The site poses a mixed chemical problem. Greasy side chains (Met144, Val146, Leu148, Leu151, Leu171, Leu175) lie among polar and charged ones (Glu56, Arg57, Asp161, Asp164, His168, Gln170, Gln174), with prolines 147 and 154 in a nearby loop. A binder has to cover the grease without stranding the polar groups. The target was a DUF1851 domain-containing protein from Schumannella, and the binder was a 72-residue minibinder whose two helices are rich in charge. The structures and the outcomes below all came from computation; nothing here has been tested at the bench.

Target sequence: MPQIPDFVPAAPVPAATIERYRGRIPDPVLAVWQSQGFGDGVGGWLKVIDPDLTIERLGDALPAPGLIPLFATALADIVVWDEARQKSRVLLYRYGRVDPFATNFDLAIGDLSDPEALAEDWLWEPFPAVVARLGRPAYADAFMYVPLLALGGPESPDHLDTGDLLTHVQLITQLAGPLQYV

Starting binder: MDEEIDELKEELRELMEELREAMAANPDNADNEETRKLYKELFKLRAELNEAKEEFKAEEERDDDDGRRRRR

The predicted pose of the binder on its target:
């Protein structure tokens, strides 16, 4: 099973959480929970997040019921597992868009070591510049455009600022409206 | 505790409307310092509301447990 590179753990995943999600989420993600825990990797780009906390905090900022949040990026994108459809999506709050994501998480996690995959599949383009300027974000933090792209803000790494990830997602949703889930 | 949440919600609504009006008045100047200050105030207020909601939920859970125990 591939592991997330450059991982900094934040907390172990409780045994009760592992058992509650066993058989419900992709096996490679469960393996990451067991071997690495909640935390972030890829120089701070990718976070393994607590689905229960995320569901509780985000509420209606998640665009459909039954989504299991599994990862977040340093730009406050959220990768969710759609249990009913057995597919994943990435919630791109910065762009007001929901995109399809991988169904093979062994490959998705393995690709985190590939610079071309980070550029093309993860849309991480502004991250190297902003992390060089502001440092690796704390586990609970992300970079967010200020002002929001949806409100007319420029798409420049110089306009990214640090703040609490889940609070950013709530605020984007309030100001720009909910994502349309398809 | 309900009053604090209601006050924070009203303050948040007012600041969101102020931000929307500022952006409508000057949509091509996204690097407006006043707009950035309003957004940061909104972020702080949203975080305060989240904390107040979590504290209210924790108090309700404790009260429900006590009520169930007393009724046995």
């Amino acid at each position: 099973m591939p592991q997330i590179p450059d991982f900094v753990p934040a907390a172990p995943v409780p045994a009760a959480t592992i058992e509650r999600y066993r058989g419900r989420i992709p096996d490679p993600v469960l393996a990451v929970w067991q071997s690495q825990g909640f935390g972030d990797g890829v120089g701070g780009w990718l976070k393994v997040i607590d689905p229960d906390l995320t569901i509780e905090r985000l509420g209606d900022a998640l665009p459909a019921p039954g989504l299991i949040p599994l990862f977040a990026t340093a730009l406050a994108d959220i990768v969710v597992w759609d249990e009913a459809r057995q597919k994943s999506r990435v919630l791109l709050y910065r762009y007001g868009r929901v995109d399809p994501f991988a169904t093979n998480f062994d490959l998705a996690i393995g690709d985190l070591s590939d610079p071309e995959a980070l550029a093309e599949d993860w849309l991480w383009e502004p991250f190297p510049a902003v992390v060089a300027r502001l440092g690796r974000p704390a586990y609970a933090d992300a970079f967010m455009y200020v002002p929001l792209l949806a409100l007319g803000g420029p798409e420049s790494p110089d306009h990214l600022d640090t703040g609490d990830l889940l609070t950013h997602v709530q605020l984007i949703t309030q100001l720009a409206g909910p994502l349309q889930y398809v | 505790m309900d009053e604090e949440i209601d006050e924070l919600k009203e303050e948040l609504r007012e600041l969101m409307e102020e931000l929307r009006e500022a952006m409508a008045a000057n949509p091509d100047n996204a690097d407006n310092e006043e707009t950035r200050k309003l957004y940061k105030e909104l972020f702080k207020l949203r975080a305060e509301l989240n904390e107040a909601k979590e504290e209210f939920k924790a108090e309700e859970e404790r009260d429900d447990d006590d009520g169930r125990r007393r009724r046995r």

The modelling gave no trustworthy placement for this starting binder, so the first round had no earlier contacts to compare with.

Round 1 tested K40R/R46Q, both on helix 2. Here's what the pair did to this binder: it raised predicted affinity, and the double mutant became the current lead. Gln46 now lay against target Thr167, Gln170 and Leu171 and hydrogen-bonded to target Gln174. Arg40 had no steady partner. An uncharged amide plausibly suits this polar patch, but the mutations came together, so neither can be credited alone.

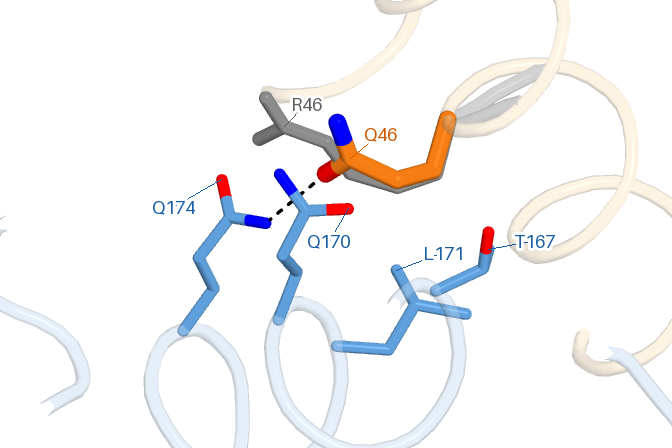
Close-up of R46Q with target residues Thr167, Gln170, Leu171 and Gln174; the old side chain is gray, the new one orange and the target's residues blue. In every panel, a dashed line is a polar contact in that particular model; only those that persist from model to model count as bonds in the text.

Round 2 tested R20S on helix 1. The mutation was predicted to weaken binding to the target, so the current lead stayed. Arg20 had hydrogen-bonded to the backbone of target Gln174; Ser20 made no steady contact. Serine is probably too short to replace that reach.

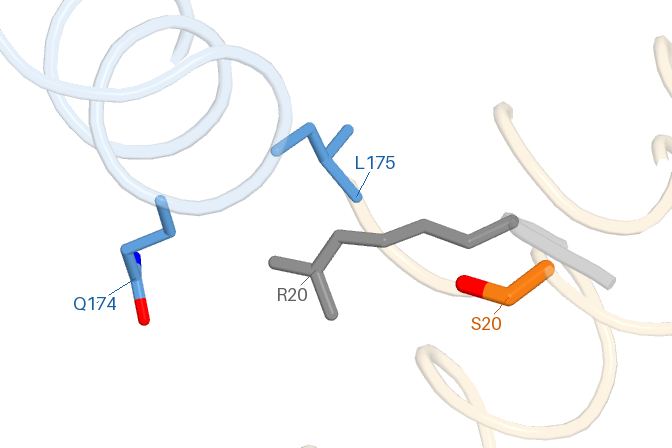
Close-up of R20S with target residues Gln174 and Leu175.

Round 3 tested R36K/Y39R on helix 2. Bearing both substitutions, the binder was predicted to bind far less strongly, and the lead was kept. In the lead, Tyr39 covered target Val146, Leu148, Leu171 and Leu175 and hydrogen-bonded to target His168, while Arg36 only grazed Val146. The double mutant had no reliable placement. Putting a charge where Tyr39 met three leucines and a valine is a likely cause, though the pair was not separated.

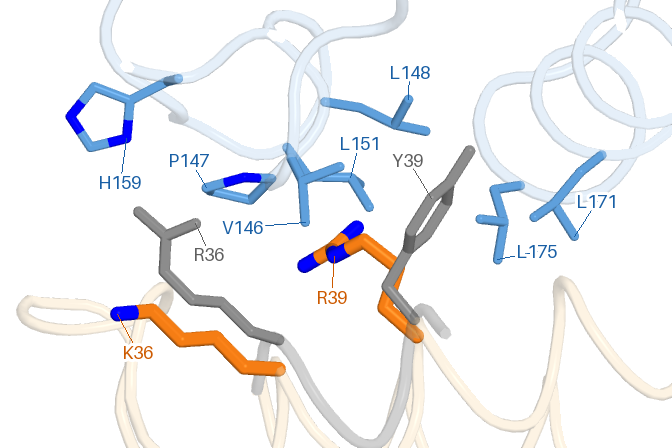
Close-up of Y39R and R36K with target residues including Val146, Leu148, Leu171 and Leu175.

Round 4 tested Y39M/K57Y, again on helix 2. In comparison to the current lead, this binder showed a large predicted loss of affinity and was set aside. Methionine is greasy but cannot replace tyrosine's hydrogen bond to target His168, and K57Y removed a lysine that had formed a salt bridge with target Glu56. The placement was lost once more. Either change could have contributed, but both rounds that altered Tyr39 ended this way.

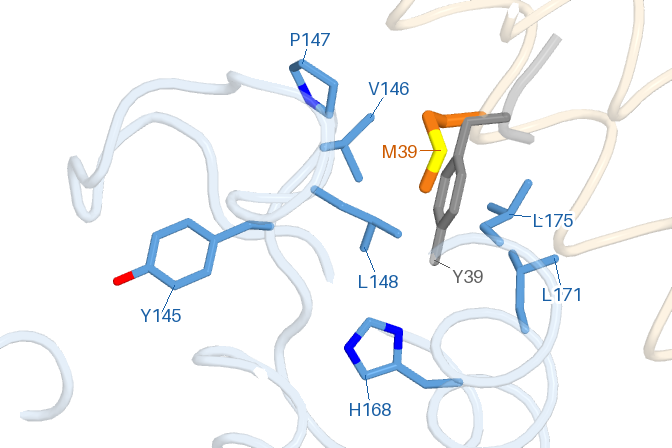
Close-up of Y39M with target residues including Val146, Leu148, His168, Leu171 and Leu175.

Round 5 tested F43Y on helix 2. No gain, no loss: predicted affinity was about the same, and the current lead stood. Phe43 sat against target Met144, Gly163, Asp164, Thr167, His168 and Leu171. Tyr43 kept all six contacts and added a hydrogen bond to His168, which evidently brought no clear benefit in the prediction.

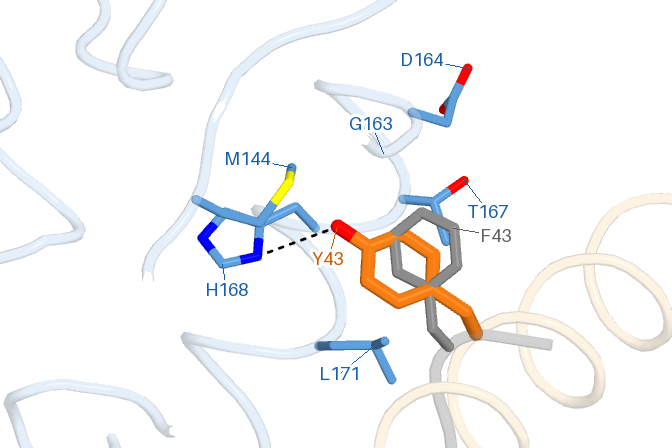
Close-up of F43Y with target residues Met144, Gly163, Asp164, Thr167, His168 and Leu171.

Round 6 tested L42A on helix 2. It left predicted binding about as it was, and the lead was unchanged. Leu42 had touched target Leu171 and Leu175; the smaller Ala42 kept only Leu171. Binder Met16, over on helix 1, picked up a contact with Leu171, which may have made up for some of the lost surface.

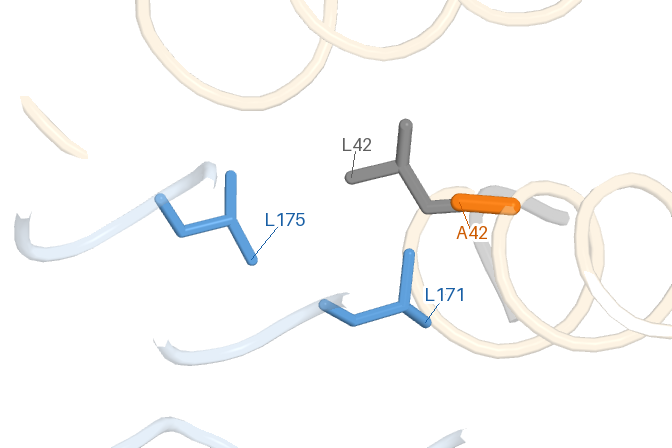
Close-up of L42A with target residues Leu171 and Leu175.

Round 7 tested L42G/K57I. Here's what the pair did to this binder: it lowered predicted affinity, and the lead was retained. Gly42 barely reached target Leu171, and Ile57 lost the salt bridge to target Glu56. Met16 gained Leu171 but gave up target Gln174. Since L42A alone had been tolerated, the loss may reflect glycine's missing side chain, the missing charge at position 57, or both.

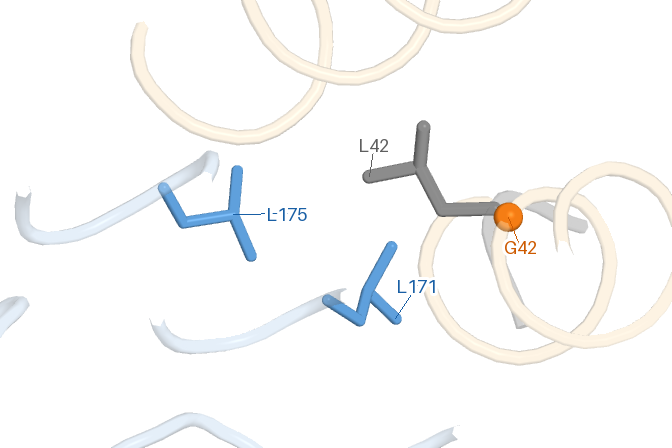
Close-up of L42G with target residues Leu171 and Leu175.

Round 8 tested Q46Y on helix 2. The mutation was predicted to weaken binding severely, so the lead held. Gln46 had rested on target Thr167, Gln170 and Leu171, with a hydrogen bond to Gln174; with Tyr46 the model no longer found a dependable placement. A bulky aromatic ring probably fits this largely polar spot poorly.

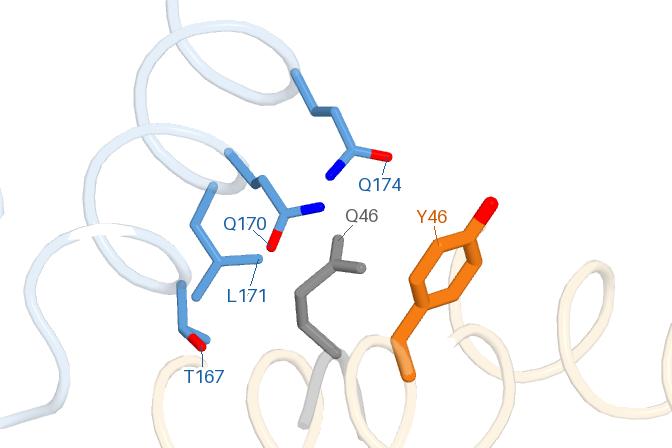
Close-up of Q46Y, laid onto the earlier design's pose, with target residues Thr167, Gln170, Leu171 and Gln174.

Round 9 tested M16H on helix 1. Bearing this substitution, the binder was predicted to bind less strongly, and it was not carried forward. His16 still touched target Gln174 and Leu175 and even gained a hydrogen bond to Gln174. Meanwhile, binder Arg20 lost its own bond to the Gln174 backbone. That loss may explain the result, since R20S, which removed the same bond, had also scored worse.

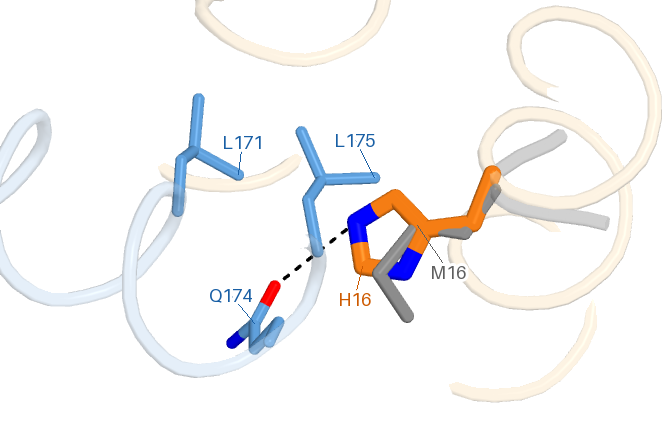
Close-up of M16H with target residues Leu171, Gln174 and Leu175.

Round 10 tested N32W, near the start of helix 2. In comparison to the current lead, this binder showed a large predicted gain in affinity and became the new lead. Asn32 had made no steady contact. Trp32 settled against target Pro147, Pro154 and His159, and binder Arg36 now lay more firmly on target Val146. A broad aromatic face suits prolines, which probably accounts for much of the gain.

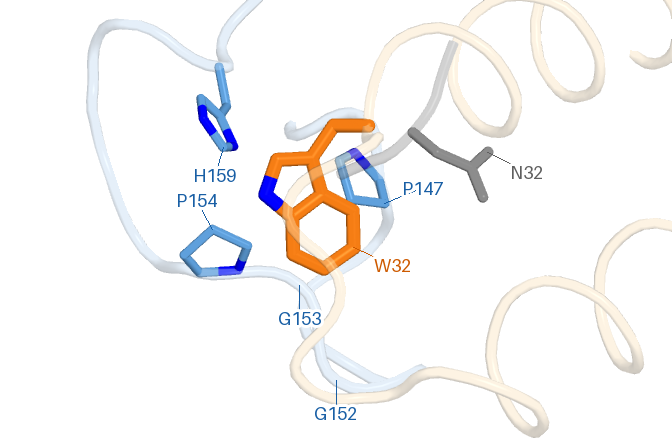
Close-up of N32W with target residues Pro147, Gly152, Gly153, Pro154 and His159.

Round 11 tested L19Y on helix 1. This one was a keeper: it was predicted to bind better, and it became the current lead. Leu19 had touched only target Leu175. Tyr19 kept that contact, added Leu148 and Leu151, and hydrogen-bonded to the backbone of Leu148. Tyrosine likely works here because its ring covers grease while its hydroxyl satisfies a polar group.

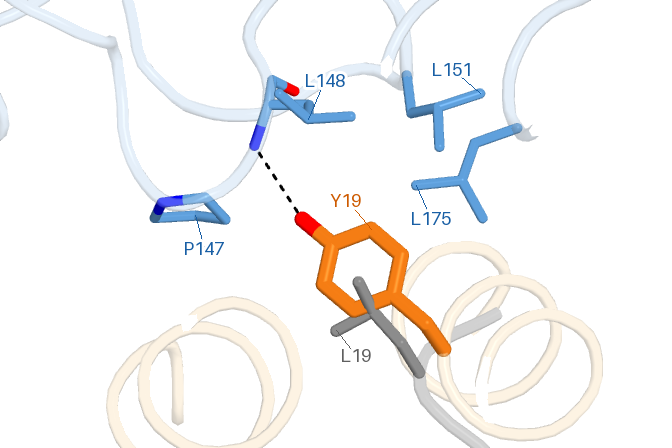
Close-up of L19Y with target residues Pro147, Leu148, Leu151 and Leu175.

Round 12 tested L38V/F43H on helix 2. The pair left predicted binding about as it was, and the lead stayed. Position 38 had no steady target contact before or after. His43 kept all of Phe43's contacts and added a hydrogen bond to the backbone of target Asp164. Elsewhere, binder Asn50 and Glu54 gained contacts with target Arg57, while Arg20 and Leu42 each lost one with Leu175, a mixed exchange consistent with no net change.

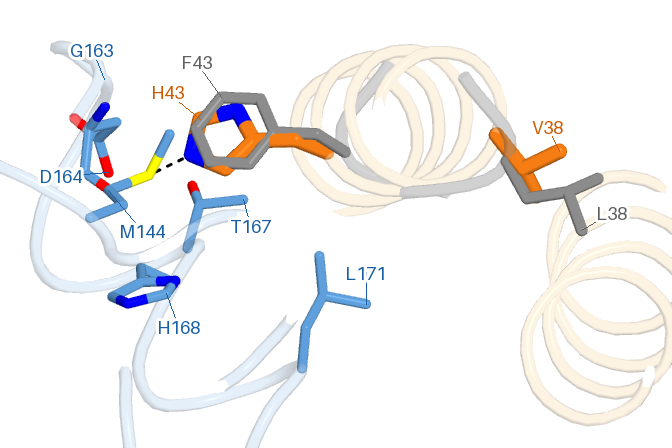
Close-up of F43H and L38V with target residues Met144, Gly163, Asp164, Thr167, His168 and Leu171.

Round 13 tested W32Y/T35V on helix 2. Bearing both substitutions, the binder was predicted to bind with about the same strength, so the lead was kept. Trp32 had been resting on target Pro147, Gly153 and Pro154; Tyr32 held both prolines and touched His159 instead of the glycine. Val35 met Pro147 more fully than Thr35 had, but binder Met23 lost target Leu151. Another aromatic ring seems able to serve at position 32, though the pairing leaves some doubt.

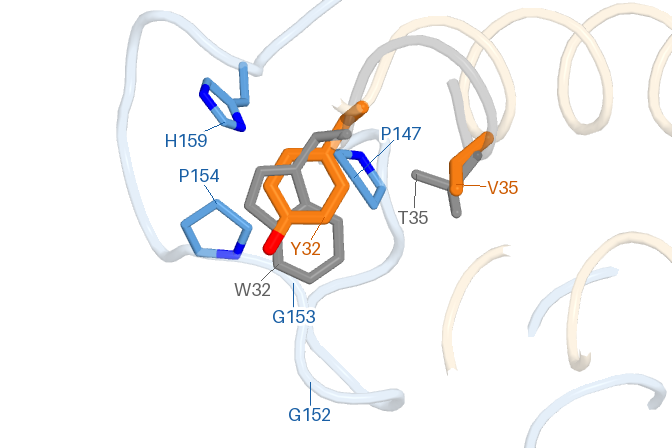
Close-up of W32Y and T35V with target residues Pro147, Gly152, Gly153, Pro154 and His159.

Round 14 tested R36H on helix 2. In comparison to the current lead, this binder showed about the same predicted affinity, and the lead did not move. Arginine and histidine both lay against target Val146, so a full positive charge does not appear essential there.

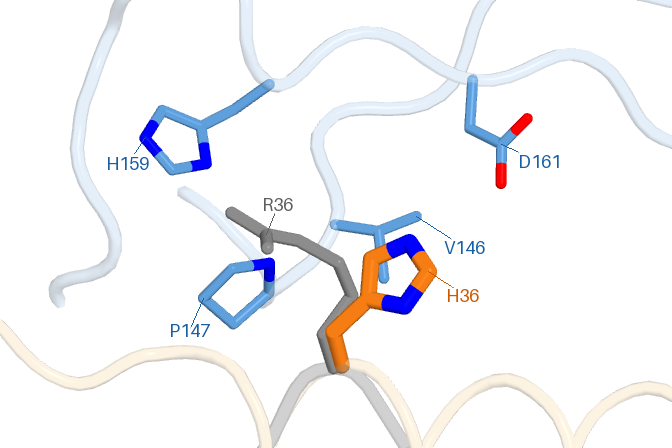
Close-up of R36H with target residues Val146, Pro147, His159 and Asp161.

Round 15 tested F43H/R70S. No gain, no loss was predicted, and the lead stood. His43 again matched Phe43's contacts and bonded to the Asp164 backbone. Position 70, in the tail, touched nothing steadily with either residue. Binder Tyr39 gained target Met144 while Leu42 lost Leu175.

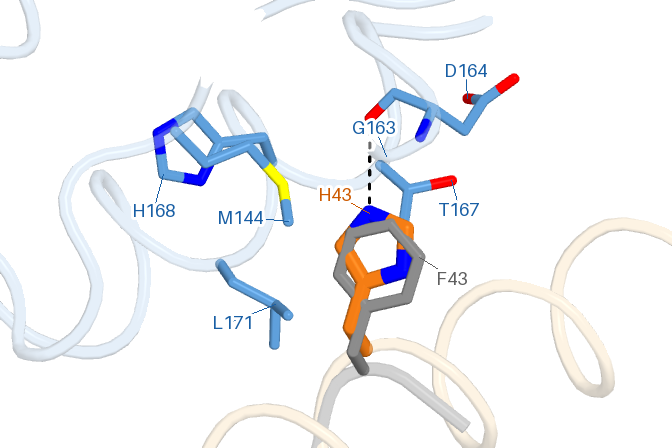
Close-up of F43H with target residues Met144, Gly163, Asp164, Thr167, His168 and Leu171.

Round 16 tested E14R on helix 1. It kept predicted affinity about the same, and the lead was unchanged. Neither Glu14 nor Arg14 had a steady target contact, so even a reversed charge had little to act on.

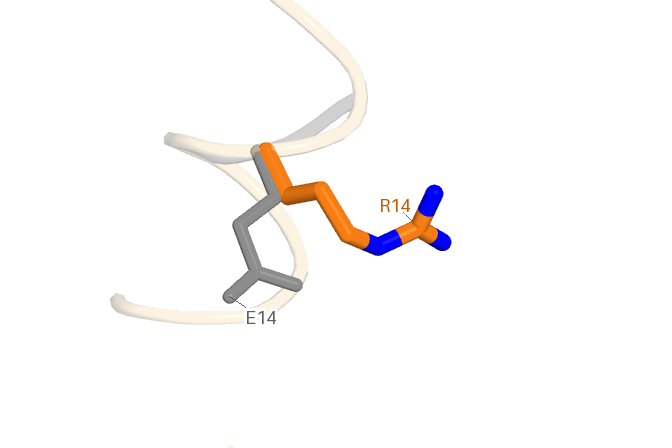
Close-up of E14R, with no target residue close enough to be drawn.

The best design overall was therefore the one from round 11, carrying K40R, R46Q, N32W and L19Y. It was predicted to bind far better than the start, with a confidently modelled interface in which Arg40 now formed a salt bridge with target Asp161.

Best binder: MDEEIDELKEELRELMEEYREAMAANPDNADWEETRKLYRELFKLQAELNEAKEEFKAEEERDDDDGRRRRR

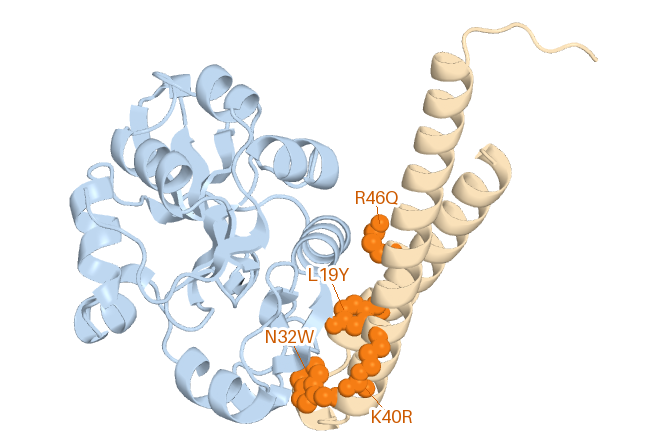
The whole final complex, with the target pale blue, the binder pale orange and the side chains that differ from the start shown as orange spheres.

Taken together, the predictions favored a binder whose second helix carries most of the interface. Position 32 wants a broad aromatic for target Pro147 and Pro154. Position 39 favors tyrosine, over the target's valine and leucines and beside His168; both replacements failed, though each came with a second mutation. Position 43 accepts Phe, Tyr or His, so a ring matters more than its exact type. Position 46 favors glutamine over a bulky aromatic, and position 42 tolerates leucine or alanine, with glycine doubtful.

On helix 1, the predictions favored tyrosine at 19, arginine at 20 for the target's backbone, and methionine rather than histidine at 16. Lys57 is worth keeping for its salt bridge to Glu56, although its own contribution was never isolated. What to avoid is a short side chain in place of Arg20, a charge where Tyr39 sits, and effort spent on positions such as 14 that do not touch the target.